A proline in a surface loop marks the site studied here on the target, 4-hydroxy-4-methyl-2-oxoglutarate aldolase from Pentapetalae. Near it lie a short hydrophobic strand and several acidic side chains, and the binder is a 120-residue nanobody. Nothing here is measured in a lab: every structure is predicted, and every effect is judged from the computed interface.

Target sequence: MAFLATAEVCDTNTALLGSGDLRVLPPIFQMYGQSRAFSGPISTVKVFEDNVLVRELLETRGEGRVLVIDGGGSMRCALVGGNLGQLAQNMGWAGIVINGCIRDVDEINGCDIGVRALASHPMKSNKRGHGDKHVPINIAGTLIGEGEWLYADSDGILISTSELSI

Starting nanobody: QVQLQESGGGLVQAGGSLRLSCAASGSNTLFYAMGWYRQAPGKEREFVAGIRWNGRTKYADSVKGRFTISRDNDTVYLQMNSLKPEDTAVYYCAAVYRALPLDSGEYDYWGQGTQVTVSS

Predicted structure:
Amino acid sequence: MAFLATAEVCDTNTALLGSGDLRVLPPIFQMYGQSRAFSGPISTVKVFEDNVLVRELLETRGEGRVLVIDGGGSMRCALVGGNLGQLAQNMGWAGIVINGCIRDVDEINGCDIGVRALASHPMKSNKRGHGDKHVPINIAGTLIGEGEWLYADSDGILISTSELSI
Amino acid sequence: QVQLQESGGGLVQAGGSLRLSCAASGSNTLFYAMGWYRQAPGKEREFVAGIRWNGRTKYADSVKGRFTISRDNDTVYLQMNSLKPEDTAVYYCAAVYRALPLDSGEYDYWGQGTQVTVSS
């Protein structure tokens, strides 16, 4: 019933917005998955057109985390498909935010998680295993660190240095 | 392998100044936070100053107004002014890629330390 609405968070935390401890991601993401609102502590991964490390992270217990994937903004392939969407749900992740693309949209929209991505793309990614897990990332000009917090709803996505008090 | 190397320590008279530097090598990405800790003989290591990648800083109360932390990418500096004998310690650089409170002491990477000695 009650949500931590991102608009209300912005209205009531202007000091955190001013200090940079609360940031709003640019409105470049499409909404996927069944959960229109989700939040949790962030785990990061930095990849380029390769989803091996994405799978490795989603294979661990999510514990309500949000996986934030810096895919470099590539629109040439999908980093997350239906199998990884189901894996994320089954492992207890709250959601996935991708600076890149997804595929199998109809299947992902059946998953009880929140998904944000730039767009869909039918091509799969490479399986070479390149990238870095748990590193600082840059999503559309916003620096995001492992262990920060993400709050998302239909209005947008917020990044906070620490868990917000409701 | 990430390695942190401190420099700039030495002997200085009370009231003097020193500037410490810490350079990182082997890092492929920017640290989320960097900081300085110090340990005097027989005492526990204590927080001095920290800086997050967005420029936000924190200082121990004992050094506020006298010390200034700054960073240039993965090089962190500590400008120490109005030095006192109680500032005598080994100063350690610390760094981490993940979010944490700046004074938590839970940094993942540590330098070997540089001696600062403040004489009366």

Numbering runs sequentially along each chain and follows no antibody scheme. In the starting model, the nanobody's CDR1 loop rests Thr29 on the target's Val135 and Tyr32 on its Gly145 and Glu148. From CDR2, Arg52 and Arg56 form salt bridges with the target's Asp21, while Trp53 covers its Pro136 and the stretch from Leu143 to Gly145. From CDR3, Tyr97 meets the target's Pro136, Arg98 its Glu146, and Ala99 the stretch from Glu146 to Glu148.

Each trial makes replacements in the template, the best design so far, and is compared with it.

## Trial 1: positions 53 and 99

With valine in place of Trp53 in CDR2 and lysine in place of Ala99 in CDR3, the nanobody is predicted to bind far worse. No reliable pose emerges, so there are no new contacts to read. In the template, Trp53 spreads across the target's Pro136, Leu143, Ile144 and Gly145, a surface that valine is probably too short to cover. Ala99 lies against the target's Gly147 and Glu148 and makes a backbone-to-backbone hydrogen bond with Glu146. Lysine suits the local charge but may be too long for so close an approach. Either replacement could be responsible, and neither is kept.

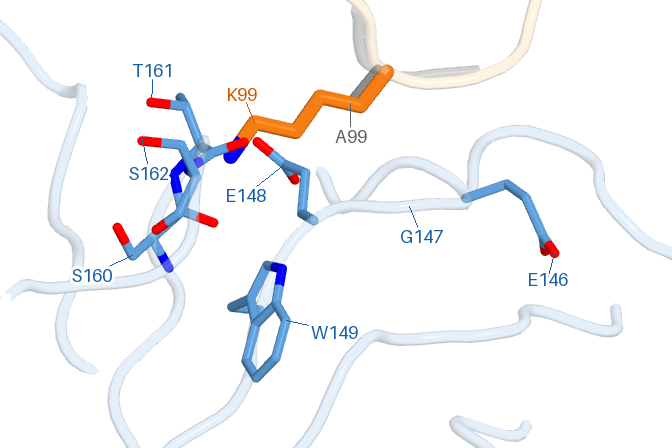
Lysine in place of Ala99, overlaid on the template's pose near the target's Glu146, Gly147 and Glu148, with the old side chain gray, the new one orange and target residues blue. Throughout, dashed lines are the polar contacts of just the one model drawn; some don't hold up in repeat predictions, and the text doesn't count them.

## Trial 2: positions 56, 99 and 100

Lysine in place of Arg56, phenylalanine in place of Ala99 and threonine in place of Leu100 together have a large negative predicted effect. The model cannot place this variant with confidence. Lysine preserves the charge that Arg56 offers the target's Asp21, and Leu100 in CDR3 has no stable contact to lose. That leaves the phenyl ring as the likeliest suspect, since it may crowd the backbone pairing with the target's Glu146, although the trial does not isolate it. The template is unchanged.

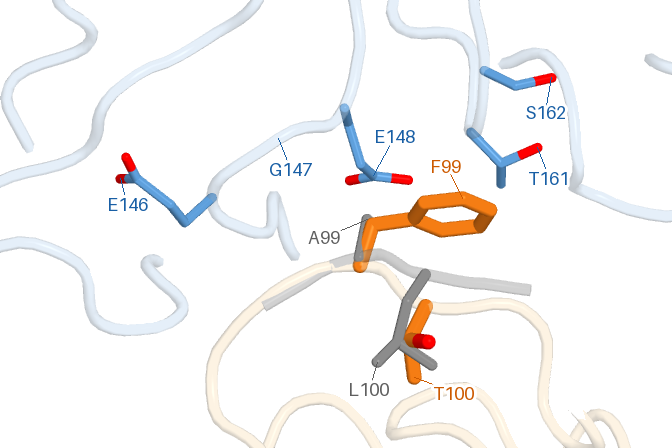
Phenylalanine in place of Ala99 and threonine in place of Leu100, with the target's Glu146 to Glu148 and Thr161.

## Trial 3: positions 32 and 98

A variant with serine in place of Tyr32 and glutamine in place of Arg98 underperforms in silico by a wide margin. Its position on the target is uncertain. Tyr32 in CDR1 normally packs against the target's Gly145 and Glu148 and hydrogen-bonds to the latter; serine retains a hydroxyl but has neither the ring nor the reach. Glutamine, meanwhile, removes a positive charge from beside the target's Glu146. Both losses plausibly matter, and both replacements are dropped.

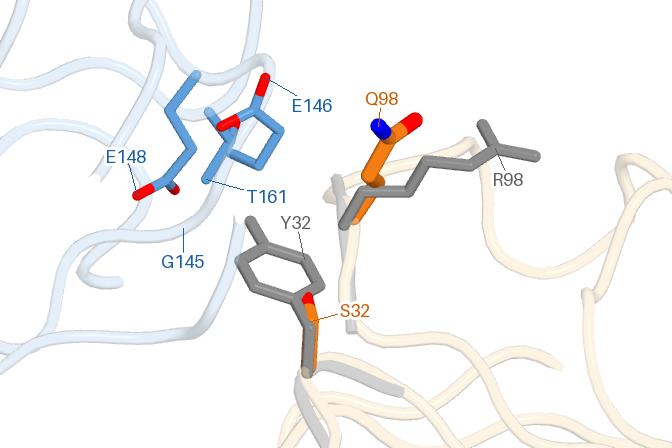
Serine in place of Tyr32 and glutamine in place of Arg98, overlaid on the template's pose beside the target's Gly145, Glu146 and Glu148.

## Trial 4: positions 52, 54 and 99

The replacements are serine in place of Arg52, histidine in place of Asn54 and proline in place of Ala99, and the predicted effect is strongly negative. No dependable complex is modelled. Serine cannot reproduce the salt bridge from Arg52 to the target's Asp21. Proline has no amide hydrogen and restricts the backbone, which could disturb the pairing with the target's Glu146. Asn54 in CDR2 only grazes the target's Ser19 to Asp21, so its part is harder to judge. The template stays.

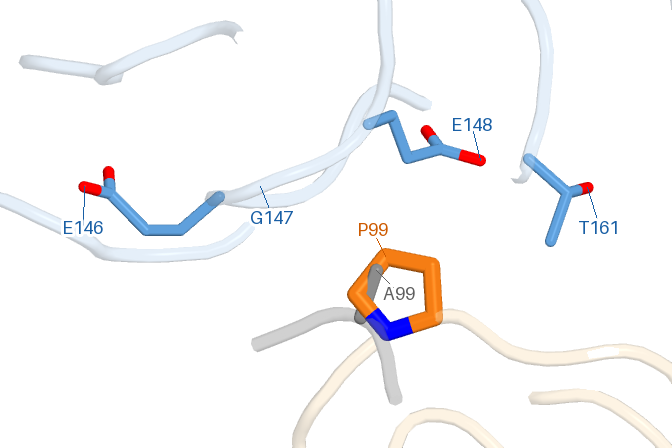
Proline in place of Ala99, next to the target's Glu146, Gly147 and Glu148.

## Trial 5: positions 56 and 98

Tyrosine in place of Arg56, combined with histidine in place of Arg98, gives a design predicted to bind much worse. It finds no convincing pose. Both arginines face acidic target residues in the template, Arg56 bridging to Asp21 and Arg98 lying along Glu146. Tyrosine is neutral and histidine mostly so, which suggests a loss of charge complementarity at one or both spots. Neither goes forward.

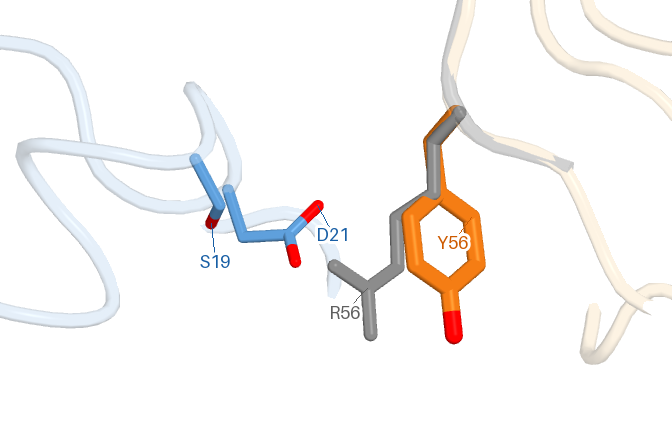
Tyrosine in place of Arg56, with the target's Ser19 and Asp21.

## Trial 6: positions 53, 99 and 100

This trial puts phenylalanine in place of Trp53, lysine in place of Ala99 and valine in place of Leu100, and it underperforms heavily in silico. The binding mode is unresolved. Phenylalanine keeps an aromatic face for the target's Pro136 and Leu143, though a smaller one with no polar group. Lysine at 99 recurs from trial 1 and may again obstruct the approach to the target's Gly147, but it has not been tested alone. The variant is set aside.

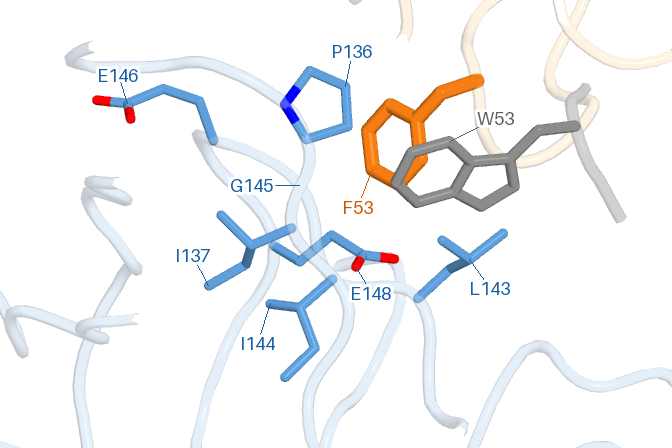
Phenylalanine in place of Trp53, with the target's Pro136 and Leu143 to Gly145.

## Trial 7: position 97

With histidine in place of Tyr97 as its only replacement, the nanobody is predicted to bind worse. Tyr97 in CDR3 packs against the target's Pro136, whereas the histidine only brushes His134, Pro136 and Glu146. Aromatic rings stack well on proline, and in this template the smaller, more polar ring appears to give up that contact without compensation. Tyr97 remains.

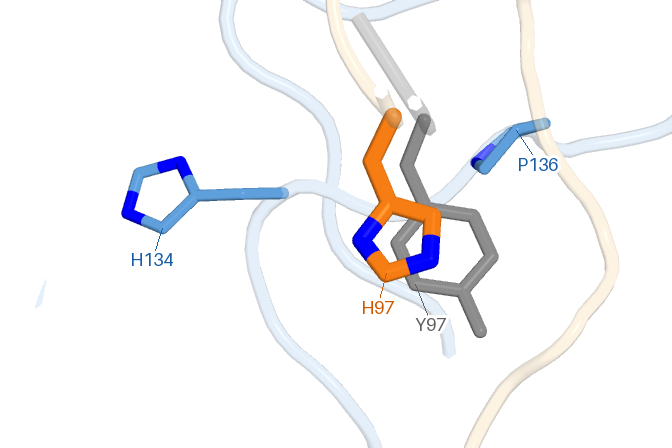
Histidine in place of Tyr97, near the target's His134 and Pro136.

## Trial 8: positions 32 and 98

The predicted effect of asparagine in place of Tyr32 and lysine in place of Arg98 is large and negative. The model settles on no trustworthy arrangement. Unlike trial 3, this pair keeps a positive charge beside the target's Glu146, yet it also fares badly. The shared loss of the tyrosine ring over the target's Gly145 and Glu148 is a reasonable explanation, though a specific need for arginine is not excluded. The template keeps both residues.

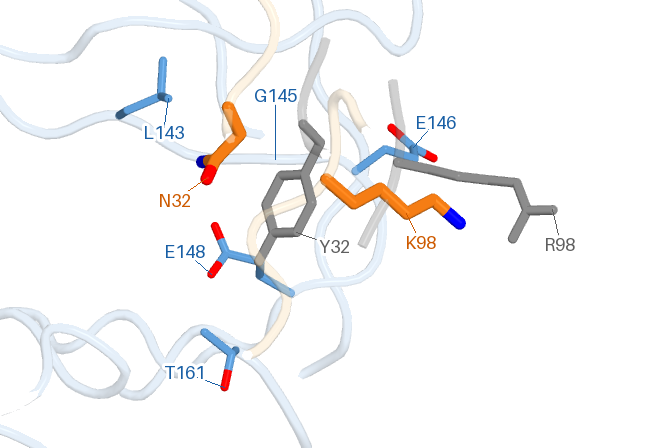
Asparagine in place of Tyr32 and lysine in place of Arg98, with the target's Gly145, Glu146 and Glu148.

## Trial 9: positions 30, 52 and 54

Alanine in place of Leu30, histidine in place of Arg52 and aspartate in place of Asn54 yield a variant predicted to bind far worse. Its placement is too uncertain to show contacts. Histidine is a poor substitute in the salt bridge to the target's Asp21, and the new aspartate would bring a negative charge toward that same carboxylate. Alanine also trims the light contact between Leu30 in CDR1 and the target's Pro136. The effects cannot be separated, and all are discarded.

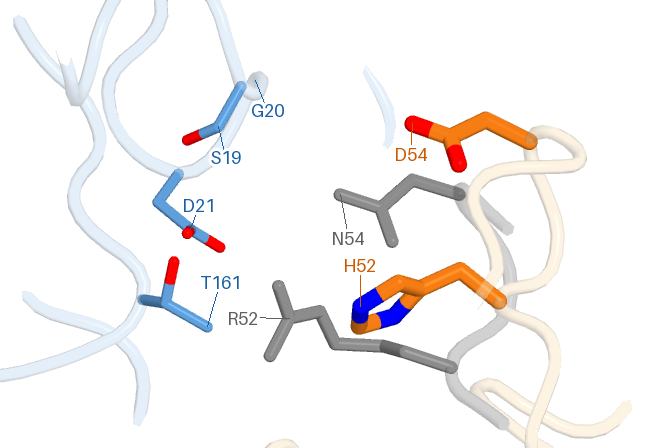
Aspartate in place of Asn54 and histidine in place of Arg52, near the target's Ser19, Gly20 and Asp21.

## Trial 10: positions 53, 96 and 99

Here phenylalanine in place of Trp53, alanine in place of Val96 and lysine in place of Ala99 underperform sharply in silico. Again no credible pose results. Val96 in CDR3 makes no lasting contact with the target, and the other replacements repeat those of trial 6. The shared pair therefore looks like the cause, through reduced cover of the target's hydrophobic strand, crowding near its Gly147, or both. Nothing is carried forward.

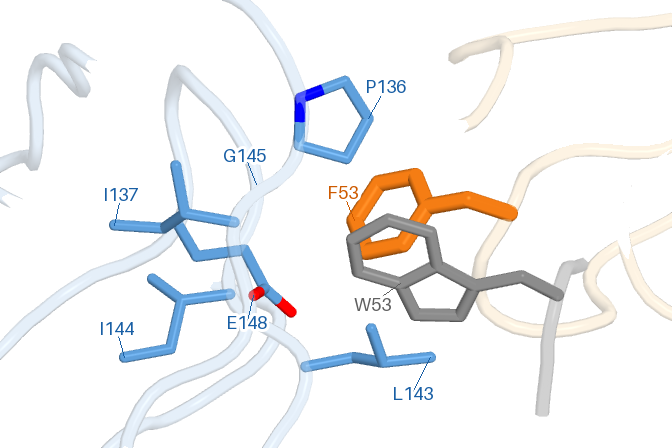
Phenylalanine in place of Trp53, shown with the target's Pro136, Ile137, Leu143 and Ile144.

## Trial 11: positions 30 and 53

With isoleucine in place of Leu30 and tyrosine in place of Trp53, the design outperforms the template in silico. Tyr53 covers less than the tryptophan did, keeping only the packing against the target's Leu143, but it gains a hydrogen bond to the target's Arg23. A ring tipped with a hydroxyl suits a hydrophobic patch with a polar rim. Ile30 still lightly touches the target's Pro136 and now grazes Leu143 too. The new hydrogen bond is a plausible source of the gain, though the replacements are not tested apart. Both enter the template.

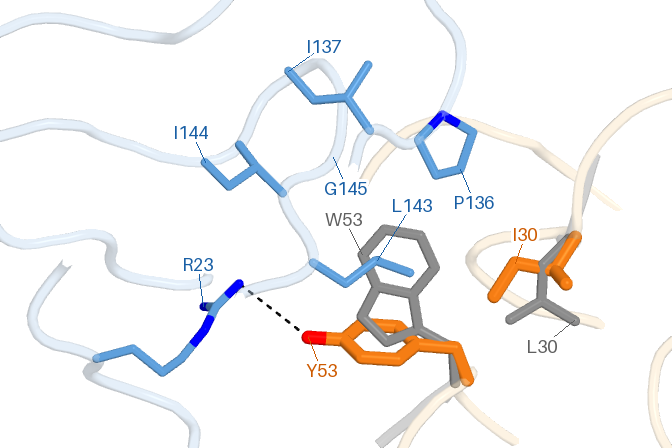
Tyrosine in place of Trp53 and isoleucine in place of Leu30, with the target's Arg23, Pro136 and Leu143.

## Trial 12: positions 53 and 56

Aspartate in place of Tyr53 and asparagine in place of Arg56 have a strongly negative predicted effect. The complex is no longer modelled with confidence. Aspartate might in principle pair with the target's Arg23, but it is short and offers Leu143 a charge instead of a ring. Asparagine gives up the salt bridge to the target's Asp21. The template from trial 11 stands.

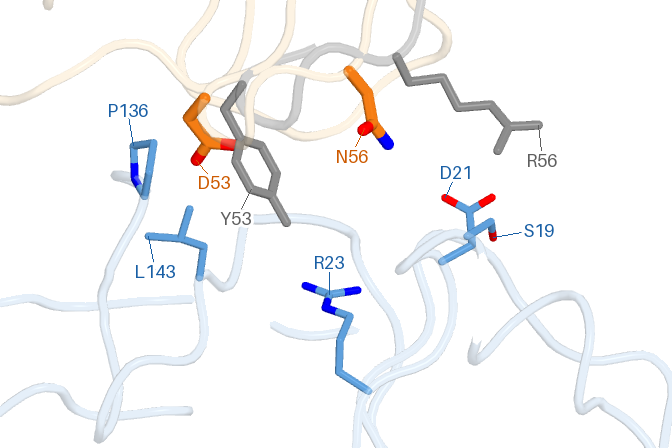
Aspartate in place of Tyr53 and asparagine in place of Arg56, with the target's Asp21, Arg23 and Leu143.

## Trial 13: positions 53 and 56

The nanobody carrying serine in place of Tyr53 and leucine in place of Arg56 is predicted to bind much worse. No firm pose is found. Serine's hydroxyl probably sits too near the backbone to reach the target's Arg23, and leucine cannot pair with its Asp21. As in trial 12, ring and charge disappear together, so their separate worth is unknown. Neither replacement is kept.

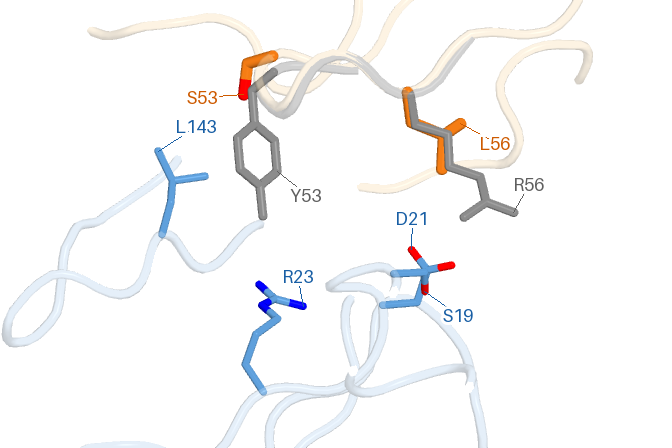
Leucine in place of Arg56 and serine in place of Tyr53, overlaid on the template's pose near the target's Asp21, Arg23 and Leu143.

## Trial 14: positions 97 and 99

Leucine in place of Tyr97 together with phenylalanine in place of Ala99 underperforms greatly in silico. The model gives no reliable docking. Leucine removes the ring that rests on the target's Pro136, while phenylalanine, as in trial 2, adds bulk where the backbone meets the target's Glu146. Every variant that alters Ala99 has lost its pose, which suggests a tight fit there, although each carries other replacements. The template is retained.

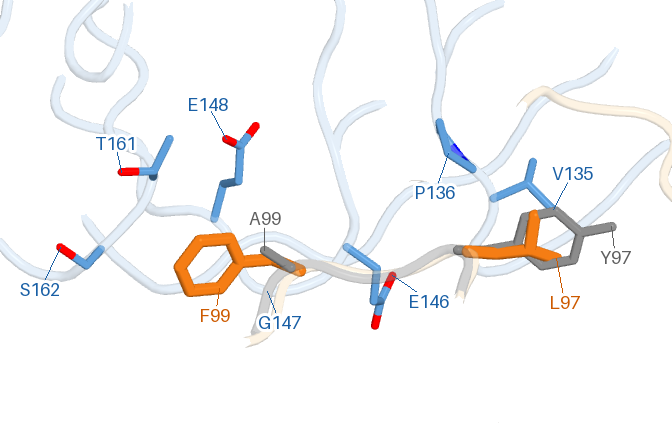
Phenylalanine in place of Ala99 and leucine in place of Tyr97, overlaid on the template's pose by the target's Pro136 and Glu146 to Glu148.

## Trial 15: position 97

For serine in place of Tyr97, the predicted effect is positive. The serine gives up the packing on the target's Pro136 and only skims His134 and Glu146, and the binder's Arg98 loosens against Glu146. However, the binder's Tyr53 now packs against the target's Pro136 and Ile144 and hydrogen-bonds to the backbone of Gly145. Removing one ring seems to let another settle more deeply. This may explain the contrast with trial 7, where position 53 held a tryptophan that already covered the proline. Ser97 joins the template.

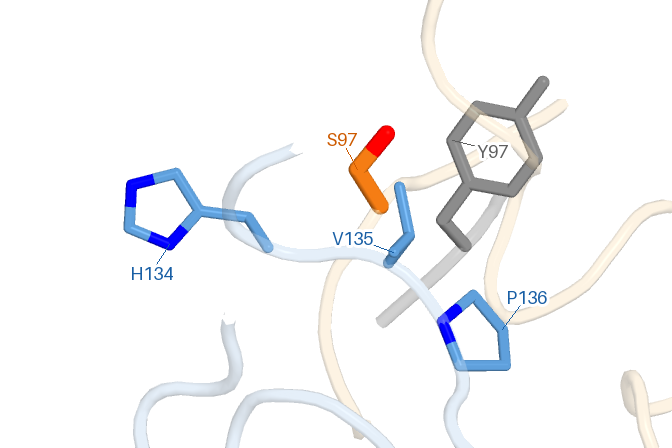
Serine in place of Tyr97, with the target's His134, Val135 and Pro136.

## Trial 16: positions 30, 56 and 97

A design with leucine in place of Ile30, lysine in place of Arg56 and histidine in place of Ser97 is predicted to bind better. The restored Leu30 packs against the target's Val135, a good hydrophobic match, where isoleucine only grazed Pro136. Lys56 maintains the salt bridge to the target's Asp21, and His97 touches His134 and Glu146 as lightly as serine did. The leucine contact is the clearest gain, but no single replacement can be credited. Histidine at 97, unfavorable in trial 7, is at least tolerated in this setting. All three are carried forward.

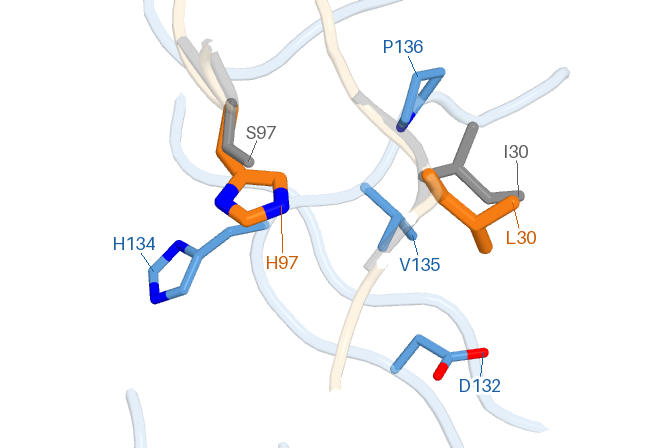
Leucine in place of Ile30 and histidine in place of Ser97, near the target's His134, Val135 and Pro136.

## Trial 17: position 98

Aspartate in place of Arg98, on its own, has a large negative predicted effect. By now the arginine makes only slight contact with the target's Glu146, but the aspartate puts a negative charge close to that carboxylate. Repulsion is the likely cause, showing how a position with little direct contact can still be sensitive to charge. Arg98 stays.

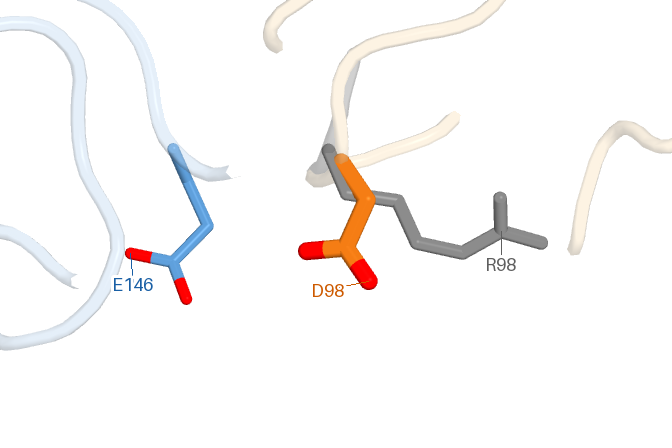
Aspartate in place of Arg98, beside the target's Glu146.

## The resulting design

The best design is the template from trial 16, which has a confidently modelled interface and is predicted to bind far better than the starting nanobody. Its net replacements are tyrosine in place of Trp53, lysine in place of Arg56 and histidine in place of Tyr97.

Final nanobody: QVQLQESGGGLVQAGGSLRLSCAASGSNTLFYAMGWYRQAPGKEREFVAGIRYNGKTKYADSVKGRFTISRDNDTVYLQMNSLKPEDTAVYYCAAVHRALPLDSGEYDYWGQGTQVTVSS

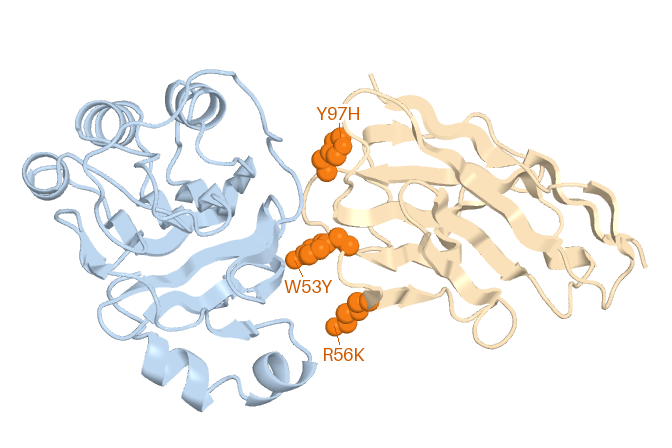
The whole final complex, with the target pale blue, the nanobody pale orange and the side chains that differ from the start as orange spheres.

## What the target wants

The predictions favor a tyrosine at binder position 53 as the center of the interface. In the final model it packs against the target's Pro136, Leu143 to Gly145 and Glu148, and hydrogen-bonds to Arg23, Glu148 and the backbones of Leu143 and Gly145. Alongside it, they favor a side chain at 97 that leaves the proline free, such as serine or histidine, and a leucine at 30 against the target's Val135.

Around that center, the models favor positive charges facing the target's Asp21, with arginine at binder position 52 and lysine or arginine at 56. They also favor keeping the binder's Tyr32 on the target's Gly145 and Glu148, and its small Ala99 where the backbone pairs with Glu146.

The clearest thing to avoid is a negative charge at binder position 98, near the target's Glu146. The predictions also disfavor bulk or proline at 99, small side chains at 32 or 53, and loss of charge at 52 or 56, although those warnings rest on replacements made in combination.